Nanobody substitutions against a mannose-6-phosphate isomerase type II C-terminal domain-containing protein

Target sequence: MSKLVKRPWGTYTVLAKSKDFLLKKITVLPEGVLSYQSHNYRSEHWIIIEGKATVIINNRTYYKSENENIFIPKKAKHRVINESAKKKLVIIEVQTGTKFLESDIKRYSDIYGRNN

Starting nanobody sequence: EVQLVESGGRLVRTGGSLRLSCAASGYDASLLGSGWFRQAPGKEREVVAAIRLSNGRTWYADSVKGRFTISRDNAKNTVYLQMNSLKPEDTAVYYCARAAFVSPRNTGPGFFDYWGQGTQVTVSS

This is the structural model for those sequences.
Amino acid sequence: MSKLVKRPWGTYTVLAKSKDFLLKKITVLPEGVLSYQSHNYRSEHWIIIEGKATVIINNRTYYKSENENIFIPKKAKHRVINESAKKKLVIIEVQTGTKFLESDIKRYSDIYGRNN
Amino acid sequence: EVQLVESGGRLVRTGGSLRLSCAASGYDASLLGSGWFRQAPGKEREVVAAIRLSNGRTWYADSVKGRFTISRDNAKNTVYLQMNSLKPEDTAVYYCARAAFVSPRNTGPGFFDYWGQGTQVTVSS
Repeated sequence: MSKLVKRPWGTYTVLAKSKDFLLKKITVLPEGVLSYQSHNYRSEHWIIIEGKATVIINNRTYYKSENENIFIPKKAKHRVINESAKKKLVIIEVQTGTKFLESDIKRYSDIYGRNN
Repeated sequence: EVQLVESGGRLVRTGGSLRLSCAASGYDASLLGSGWFRQAPGKEREVVAAIRLSNGRTWYADSVKGRFTISRDNAKNTVYLQMNSLKPEDTAVYYCARAAFVSPRNTGPGFFDYWGQGTQVTVSS
């Protein structure tokens, strides 16, 4: 059973999880900005389902469109931005690694005031 | 880390023009927004102009629209503020700043992570 989780930048839903992986659907509102963050125990594979993503990984900028993908290694600092003023951005994220906990998130910058 | 240095502030007469520069050093590709702010004595710091570094789109406070132009030079990692038709009420310390992202809703000072030290602009009558 999936539960919608609301955040200032949009929403996410956990679609499936096991000890081996966690699958999320992430929806980023127009002009939504996720925190610049890292995590120690998981990598993330993102597939762009709808919209266009501006992705920052370790101070490099990548632009990804529908049906493209990007890999985010463990410990990499990363952020996604939806630069569109009108269209939502939808990402399917597969987390891989040893732990899939929100407490594994280290935030370096968050425009909505969720520091640490 | 990222350091911002403003230059170009000085005394000018009403109706004059002035160009401010903001050079950034250090590397931070995650900072896709820049802005100019100003603070007059006894006033709160207010946005003057903002620019999205990824695409060049700009926004301006109503009080400066049509008189000021923000621009960028990506090769020099520098952002400029061209100020024309200056008025005494433009007298302030001008600060440049960088943020992850700028939009019409995200131009307040709380959305900016990095700030310069400021440069004084004084407009005499």

The site on this target is a set of β-strands and adjoining loops. The nanobody's first binding loop, CDR1, meets target Tyr36, Ile56, Asn59 and Thr61. CDR2 faces target Glu31 and Glu83, while CDR3 covers target Val33 and Ile81 and reaches Arg79, Ser109 and Ile111.

All structures and effects on binding here are computed, not measured, and may be mistaken. Numbering is sequential along each chain rather than by an antibody scheme. Each variant is made from the running best, initially the starting nanobody, and its substitutions are kept only if it takes over that place.

1. The first variant has threonine in place of Ser54 and leucine in place of Asn55, both in CDR2. The serine hydrogen-bonds to target Glu83, which the asparagine only grazes. Predicted affinity is lower. Binder Thr54 keeps that bond, touches the target's own Thr54 and gains a backbone hydrogen bond with target Tyr63, while Leu55 rests against target Tyr63 and Glu83. Losses elsewhere may offset this, since binder Ser30 leaves target Ile56 and binder Asp113 loses its bond to target Ser109.

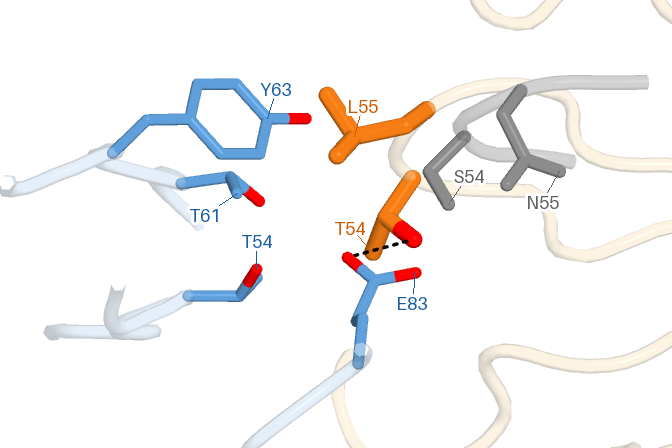
Threonine and leucine at binder positions 54 and 55, with old side chains gray, new ones orange, and target Thr54, Thr61, Tyr63 and Glu83 blue. Throughout, dashed lines are the polar contacts of just the one model drawn; only those that persist from model to model count as bonds in the text.

2. In CDR3, histidine goes in place of Phe101 and threonine in place of Ser103. The phenyl ring lies against target Glu31, Val33, Ile81 and Glu83, and the serine touches Glu31. This variant is predicted to bind far worse. It cannot be placed reliably on the target, but a smaller, more polar ring plausibly covers the valine and isoleucine less well.

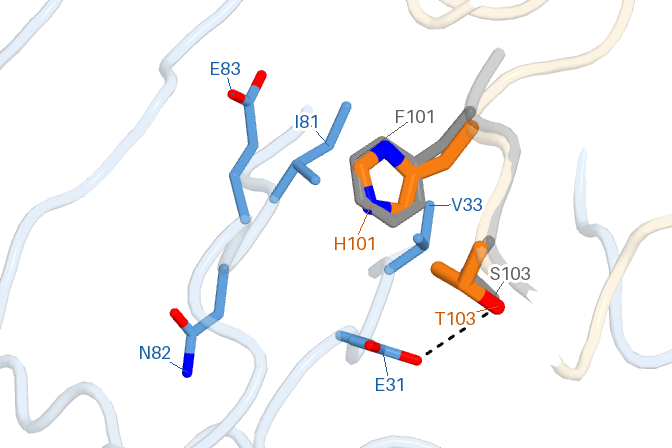
Binder His101 and Thr103, with target Glu31, Val33, Ile81 and Glu83.

3. Next come aspartate in place of Ser103, tyrosine in place of Asn106 and leucine in place of Phe111, all in CDR3. The serine contacts target Glu31, the phenylalanine contacts target Ile111, and the asparagine brushes both. Predicted binding is greatly reduced. The binding geometry is uncertain, so repulsion between the new aspartate and target Glu31 is only a possibility.

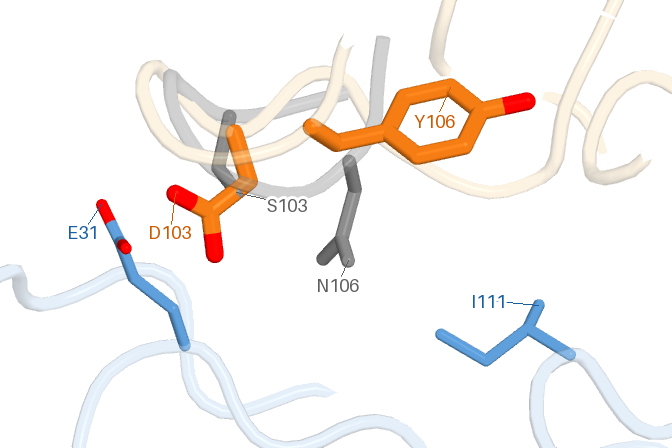
Binder Asp103 and Tyr106 laid onto the earlier design's pose, with target Glu31 and Ile111.

4. This variant carries phenylalanine in place of Tyr27 in CDR1, with tyrosine in place of Ala100 and glycine in place of Ser103 in CDR3. Tyr27 just reaches target Asn59, Ala100 sits against target Arg79, and Ser103 against target Glu31. Predicted affinity is much lower, and no dependable complex emerges. A bulky ring at 100 could crowd the interface, or glycine could loosen the loop.

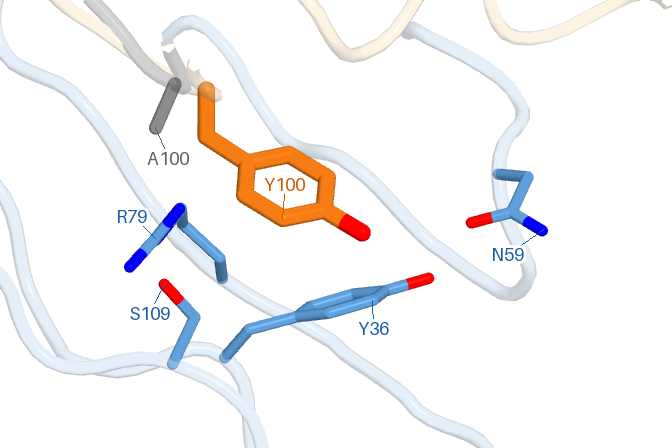
Tyrosine in place of binder Ala100, with target Tyr36, Asn59, Arg79 and Ser109.

5. Asparagine in place of Ser30 now accompanies threonine in place of Ser54 and leucine in place of Asn55. Ser30, in CDR1, touches target Tyr36 and Ile56, while the CDR2 pair faces target Glu83. The variant is predicted to bind better and becomes the running best. Asn30 stays against target Tyr36 and hydrogen-bonds to target Arg79, and both new CDR2 residues engage target Tyr63 and Glu83. Binder Tyr27 and Ala29 gain backbone bonds with target Asn59, though CDR3 sheds some contacts. Only Asn30 separates this from variant 1, so it makes the difference, probably because its longer polar side chain helps seat CDR1.

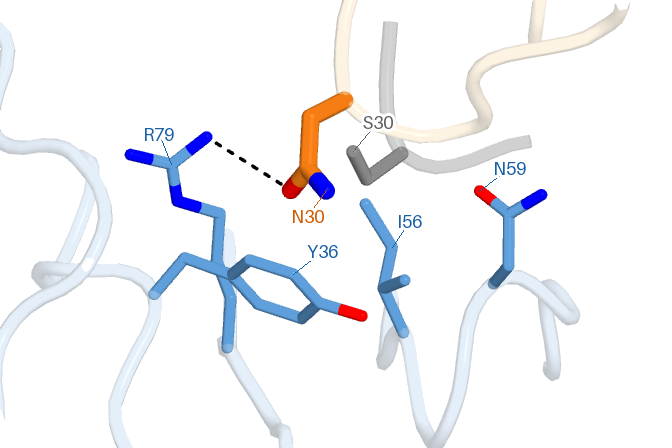
Asparagine in place of binder Ser30, with target Tyr36, Ile56, Asn59 and Arg79.

6. Asparagine goes in place of Phe111, a CDR3 residue with no lasting target contact in the running best. Predicted binding is improved, and the substitution is carried forward. Binder Asn111 makes no stable contact either, so the interface does not explain the gain.

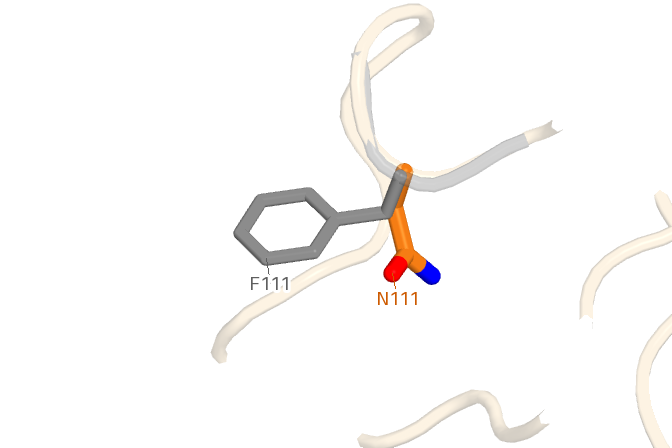
Asparagine in place of binder Phe111, with no target residue near enough to draw.

7. Here CDR2 has glutamine in place of Arg52, which forms salt bridges with target Glu31 and Glu83 and hydrogen-bonds to the latter's backbone. Predicted affinity is far lower. Gln52 hardly reaches target Glu83, and binder Thr54 and Leu55 lose contacts with target Tyr63. A shorter, neutral side chain presumably cannot hold both carboxylates.

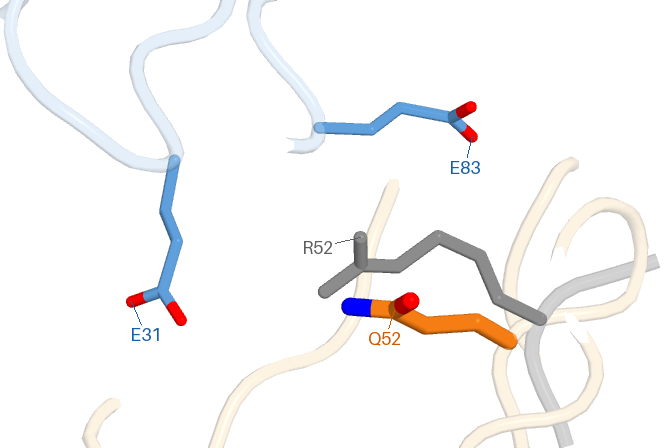
Glutamine in place of binder Arg52, with target Glu31 and Glu83.

8. The binder receives leucine in place of Ala29 and histidine in place of Ser103. The alanine nestles against target Ile56 and Asn59, with a backbone bond to the latter; the serine now only skims target Glu31. This pair is predicted to bind much worse. His103 gains a hydrogen bond to target Glu31, but Leu29 loses both target Ile56 and the backbone bond, and binder Tyr27 leaves target Asn59. Leucine seems too large to let CDR1 lie close.

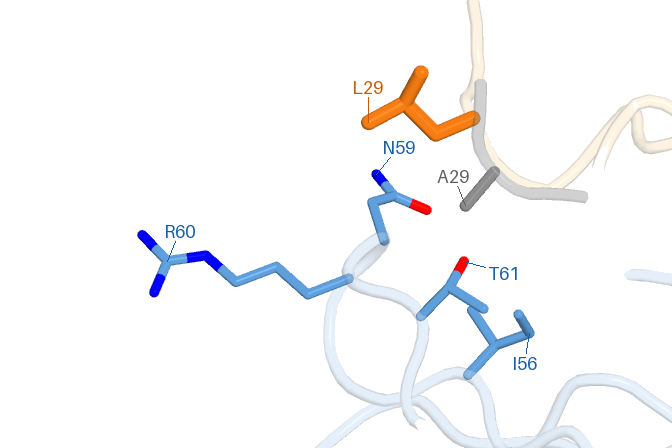
Leucine in place of binder Ala29, with target Ile56, Asn59, Arg60 and Thr61.

9. CDR2 takes valine in place of Thr54 and histidine in place of Arg57. The threonine hydrogen-bonds with target Tyr63 and Glu83, and the arginine pairs with target Glu31. Predicted binding is sharply reduced, with no trustworthy placement. Valine lacks the hydroxyl and histidine is mostly uncharged, so either could weaken the hold on the glutamates.

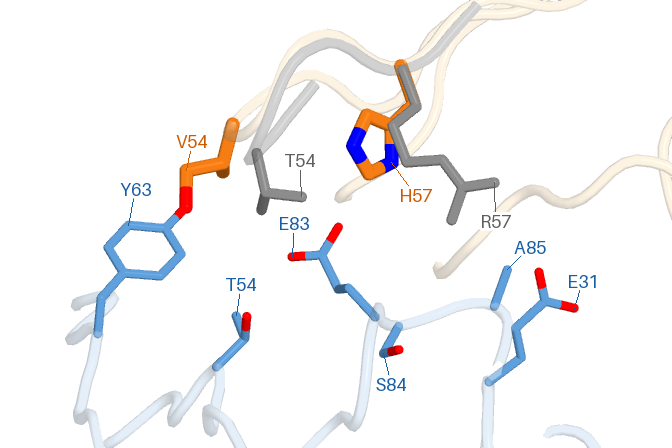
Binder Val54 and His57, with target Glu31, Tyr63, Glu83 and Ala85.

10. The binder substitutions are leucine in place of Tyr27, serine in place of Ala29 and lysine in place of Arg57. The tyrosine and alanine make backbone bonds with target Asn59, while the arginine bridges to target Glu31. The result is a much lower predicted affinity. Both backbone bonds disappear, and Lys57 merely brushes target Ala85. Positive charge alone may not secure the salt bridge, though the CDR1 changes could equally explain the drop.

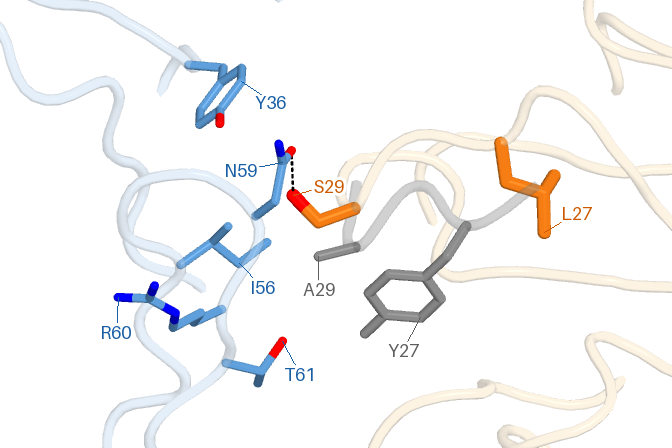
Binder Leu27 and Ser29, with target Tyr36, Ile56, Asn59 and Thr61.

11. This nanobody has arginine in place of Thr54, threonine in place of Phe101 and methionine in place of Pro104. Binder Thr54 engages target Tyr63 and Glu83, Phe101 covers target Glu31, Val33 and Ile81, and Pro104 grazes that same Glu31. It is predicted to bind far worse. Arg54 hydrogen-bonds to target Tyr63 but no longer to Glu83, binder Leu55 loses that tyrosine, and Thr101 reaches only target Val33. Losing the ring is a likely cost, as in variant 2, although neither variant isolates it.

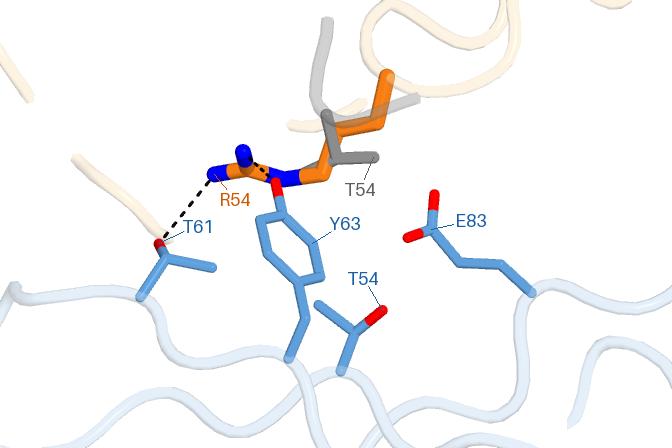
Arginine in place of binder Thr54, with target Thr54, Thr61, Tyr63 and Glu83.

12. Serine returns in place of binder Asn30, which touches target Tyr36 and hydrogen-bonds to target Arg79. Predicted binding is greatly reduced. Ser30 still meets the tyrosine, but its bond with the arginine is now a backbone one, and binder Tyr27 loses its bond to target Asn59. This supports the idea that asparagine positions the surrounding loop.

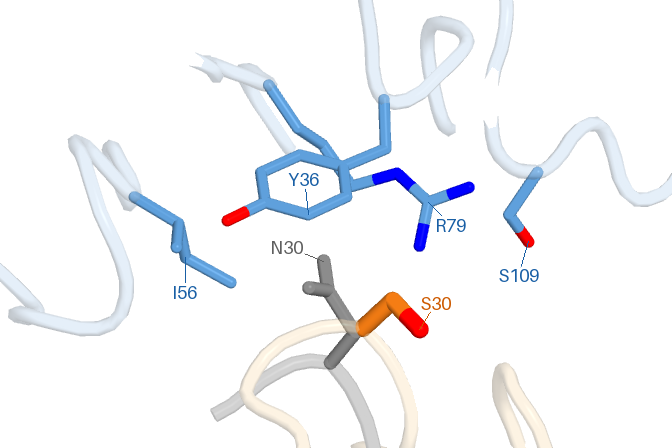
Serine in place of binder Asn30, with target Tyr36, Ile56, Arg79 and Ser109.

13. Asparagine returns in place of binder Leu55, which lies against target Tyr63 and Glu83. Predicted affinity is much lower. Asn55 scarcely meets the glutamate, and binder Thr54 no longer leans on the tyrosine. The target's aromatic ring probably favors a nonpolar neighbor, a benefit that was not apparent in variant 1.

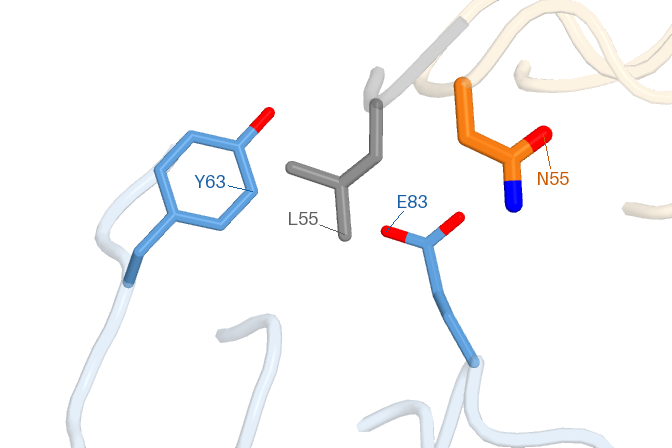
Asparagine in place of binder Leu55, with target Tyr63 and Glu83.

14. Serine in place of binder Asn30 is combined with valine in place of binder Ala100. The asparagine engages target Tyr36 and Arg79, and the alanine just reaches target Ile111. The combination is predicted to bind far worse than the running best. Val100 settles against target Ile111, but Ser30 keeps only glancing contacts, and binder Ala29, Thr54 and Leu55 each lose an interaction. Given variant 12, losing the asparagine could suffice to explain this.

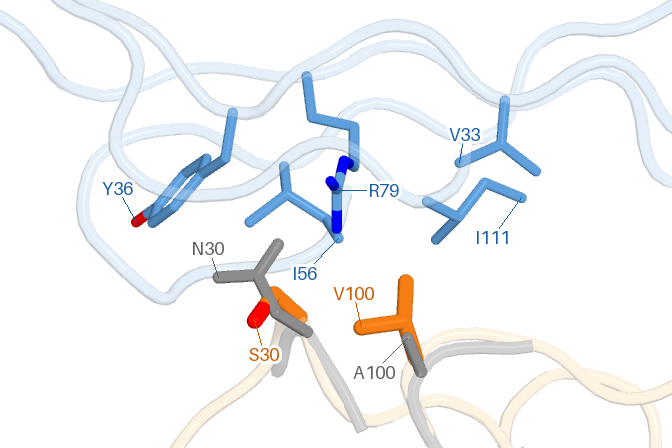
Binder Ser30 and Val100, with target Tyr36, Ile56, Arg79 and Ile111.

15. The binder now has isoleucine in place of Ala29 and tryptophan in place of Thr54. The alanine sits against target Ile56 and Asn59, the threonine against target Tyr63 and Glu83. Predicted binding is severely reduced. The complex is too uncertain to read contacts from, but added bulk at either closely fitted position could push the nanobody away.

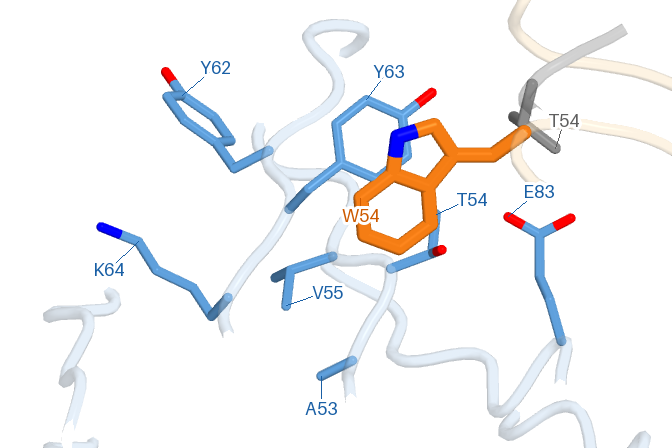
Tryptophan in place of binder Thr54, laid onto the earlier design's pose, with target Thr54, Tyr63 and Glu83.

16. CDR3 takes methionine in place of Ala100 and arginine in place of Pro104. The old residues only graze target Ile111 and Glu31, respectively. Predicted affinity is higher, and both substitutions are kept. Met100 lies against target Ile111, while Arg104 finds no persistent partner. Flexible nonpolar packing by methionine is a plausible reason, but neither substitution is tested alone.

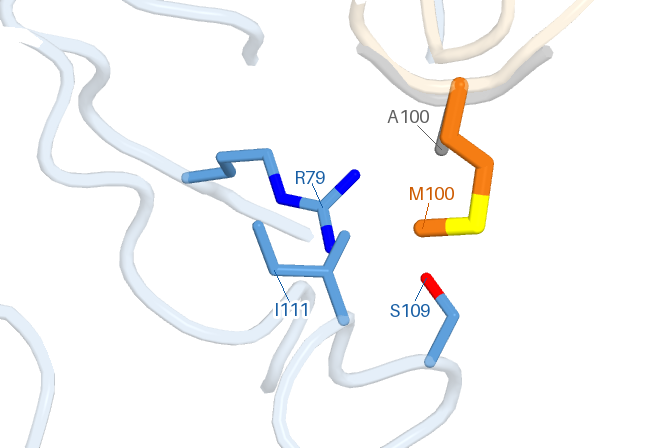
Methionine in place of binder Ala100, with target Arg79, Ser109 and Ile111.

Variant 16 is the overall best, with a confidently modelled interface and far higher predicted affinity than the start. It carries Asn30, Thr54, Leu55, Met100, Arg104 and Asn111.

Final nanobody sequence: EVQLVESGGRLVRTGGSLRLSCAASGYDANLLGSGWFRQAPGKEREVVAAIRLTLGRTWYADSVKGRFTISRDNAKNTVYLQMNSLKPEDTAVYYCARAMFVSRRNTGPGNFDYWGQGTQVTVSS

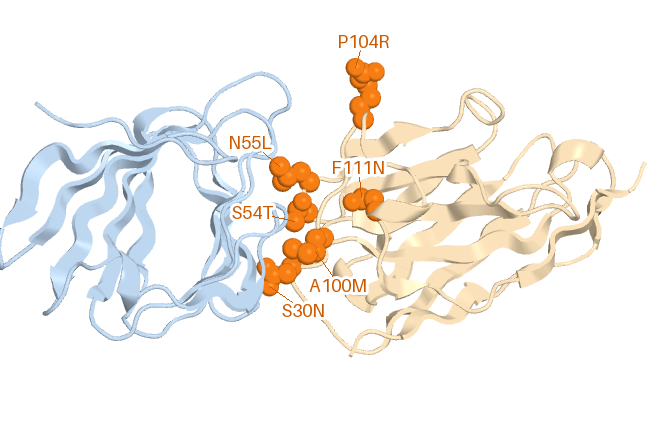
The final complex, with the target pale blue, the binder pale orange and side chains that differ from the start as orange spheres.

The predictions favor a binder that pairs with the target's glutamates and covers the nonpolar surfaces beside them. Single substitutions give the firmest support to binder Arg52 bridging target Glu31 and Glu83, binder Asn30 bonding to target Arg79, and binder Leu55 against target Tyr63. They also favor asparagine over phenylalanine at binder position 111, for reasons the contacts leave open.

Combined substitutions suggest the rest. CDR1 appears to want a small alanine at 29, with Tyr27 held beside target Asn59. CDR2 appears to want a small hydroxyl side chain at 54 for target Glu83 and arginine at 57 for target Glu31. In CDR3, the favored design puts phenylalanine at 101 over target Val33 and Ile81, and methionine at 100 against target Ile111. On the binder, the predictions argue against adding bulk at 29 or 54, giving up either CDR2 arginine, shortening 30 to serine, or putting polar residues at 55 or 101.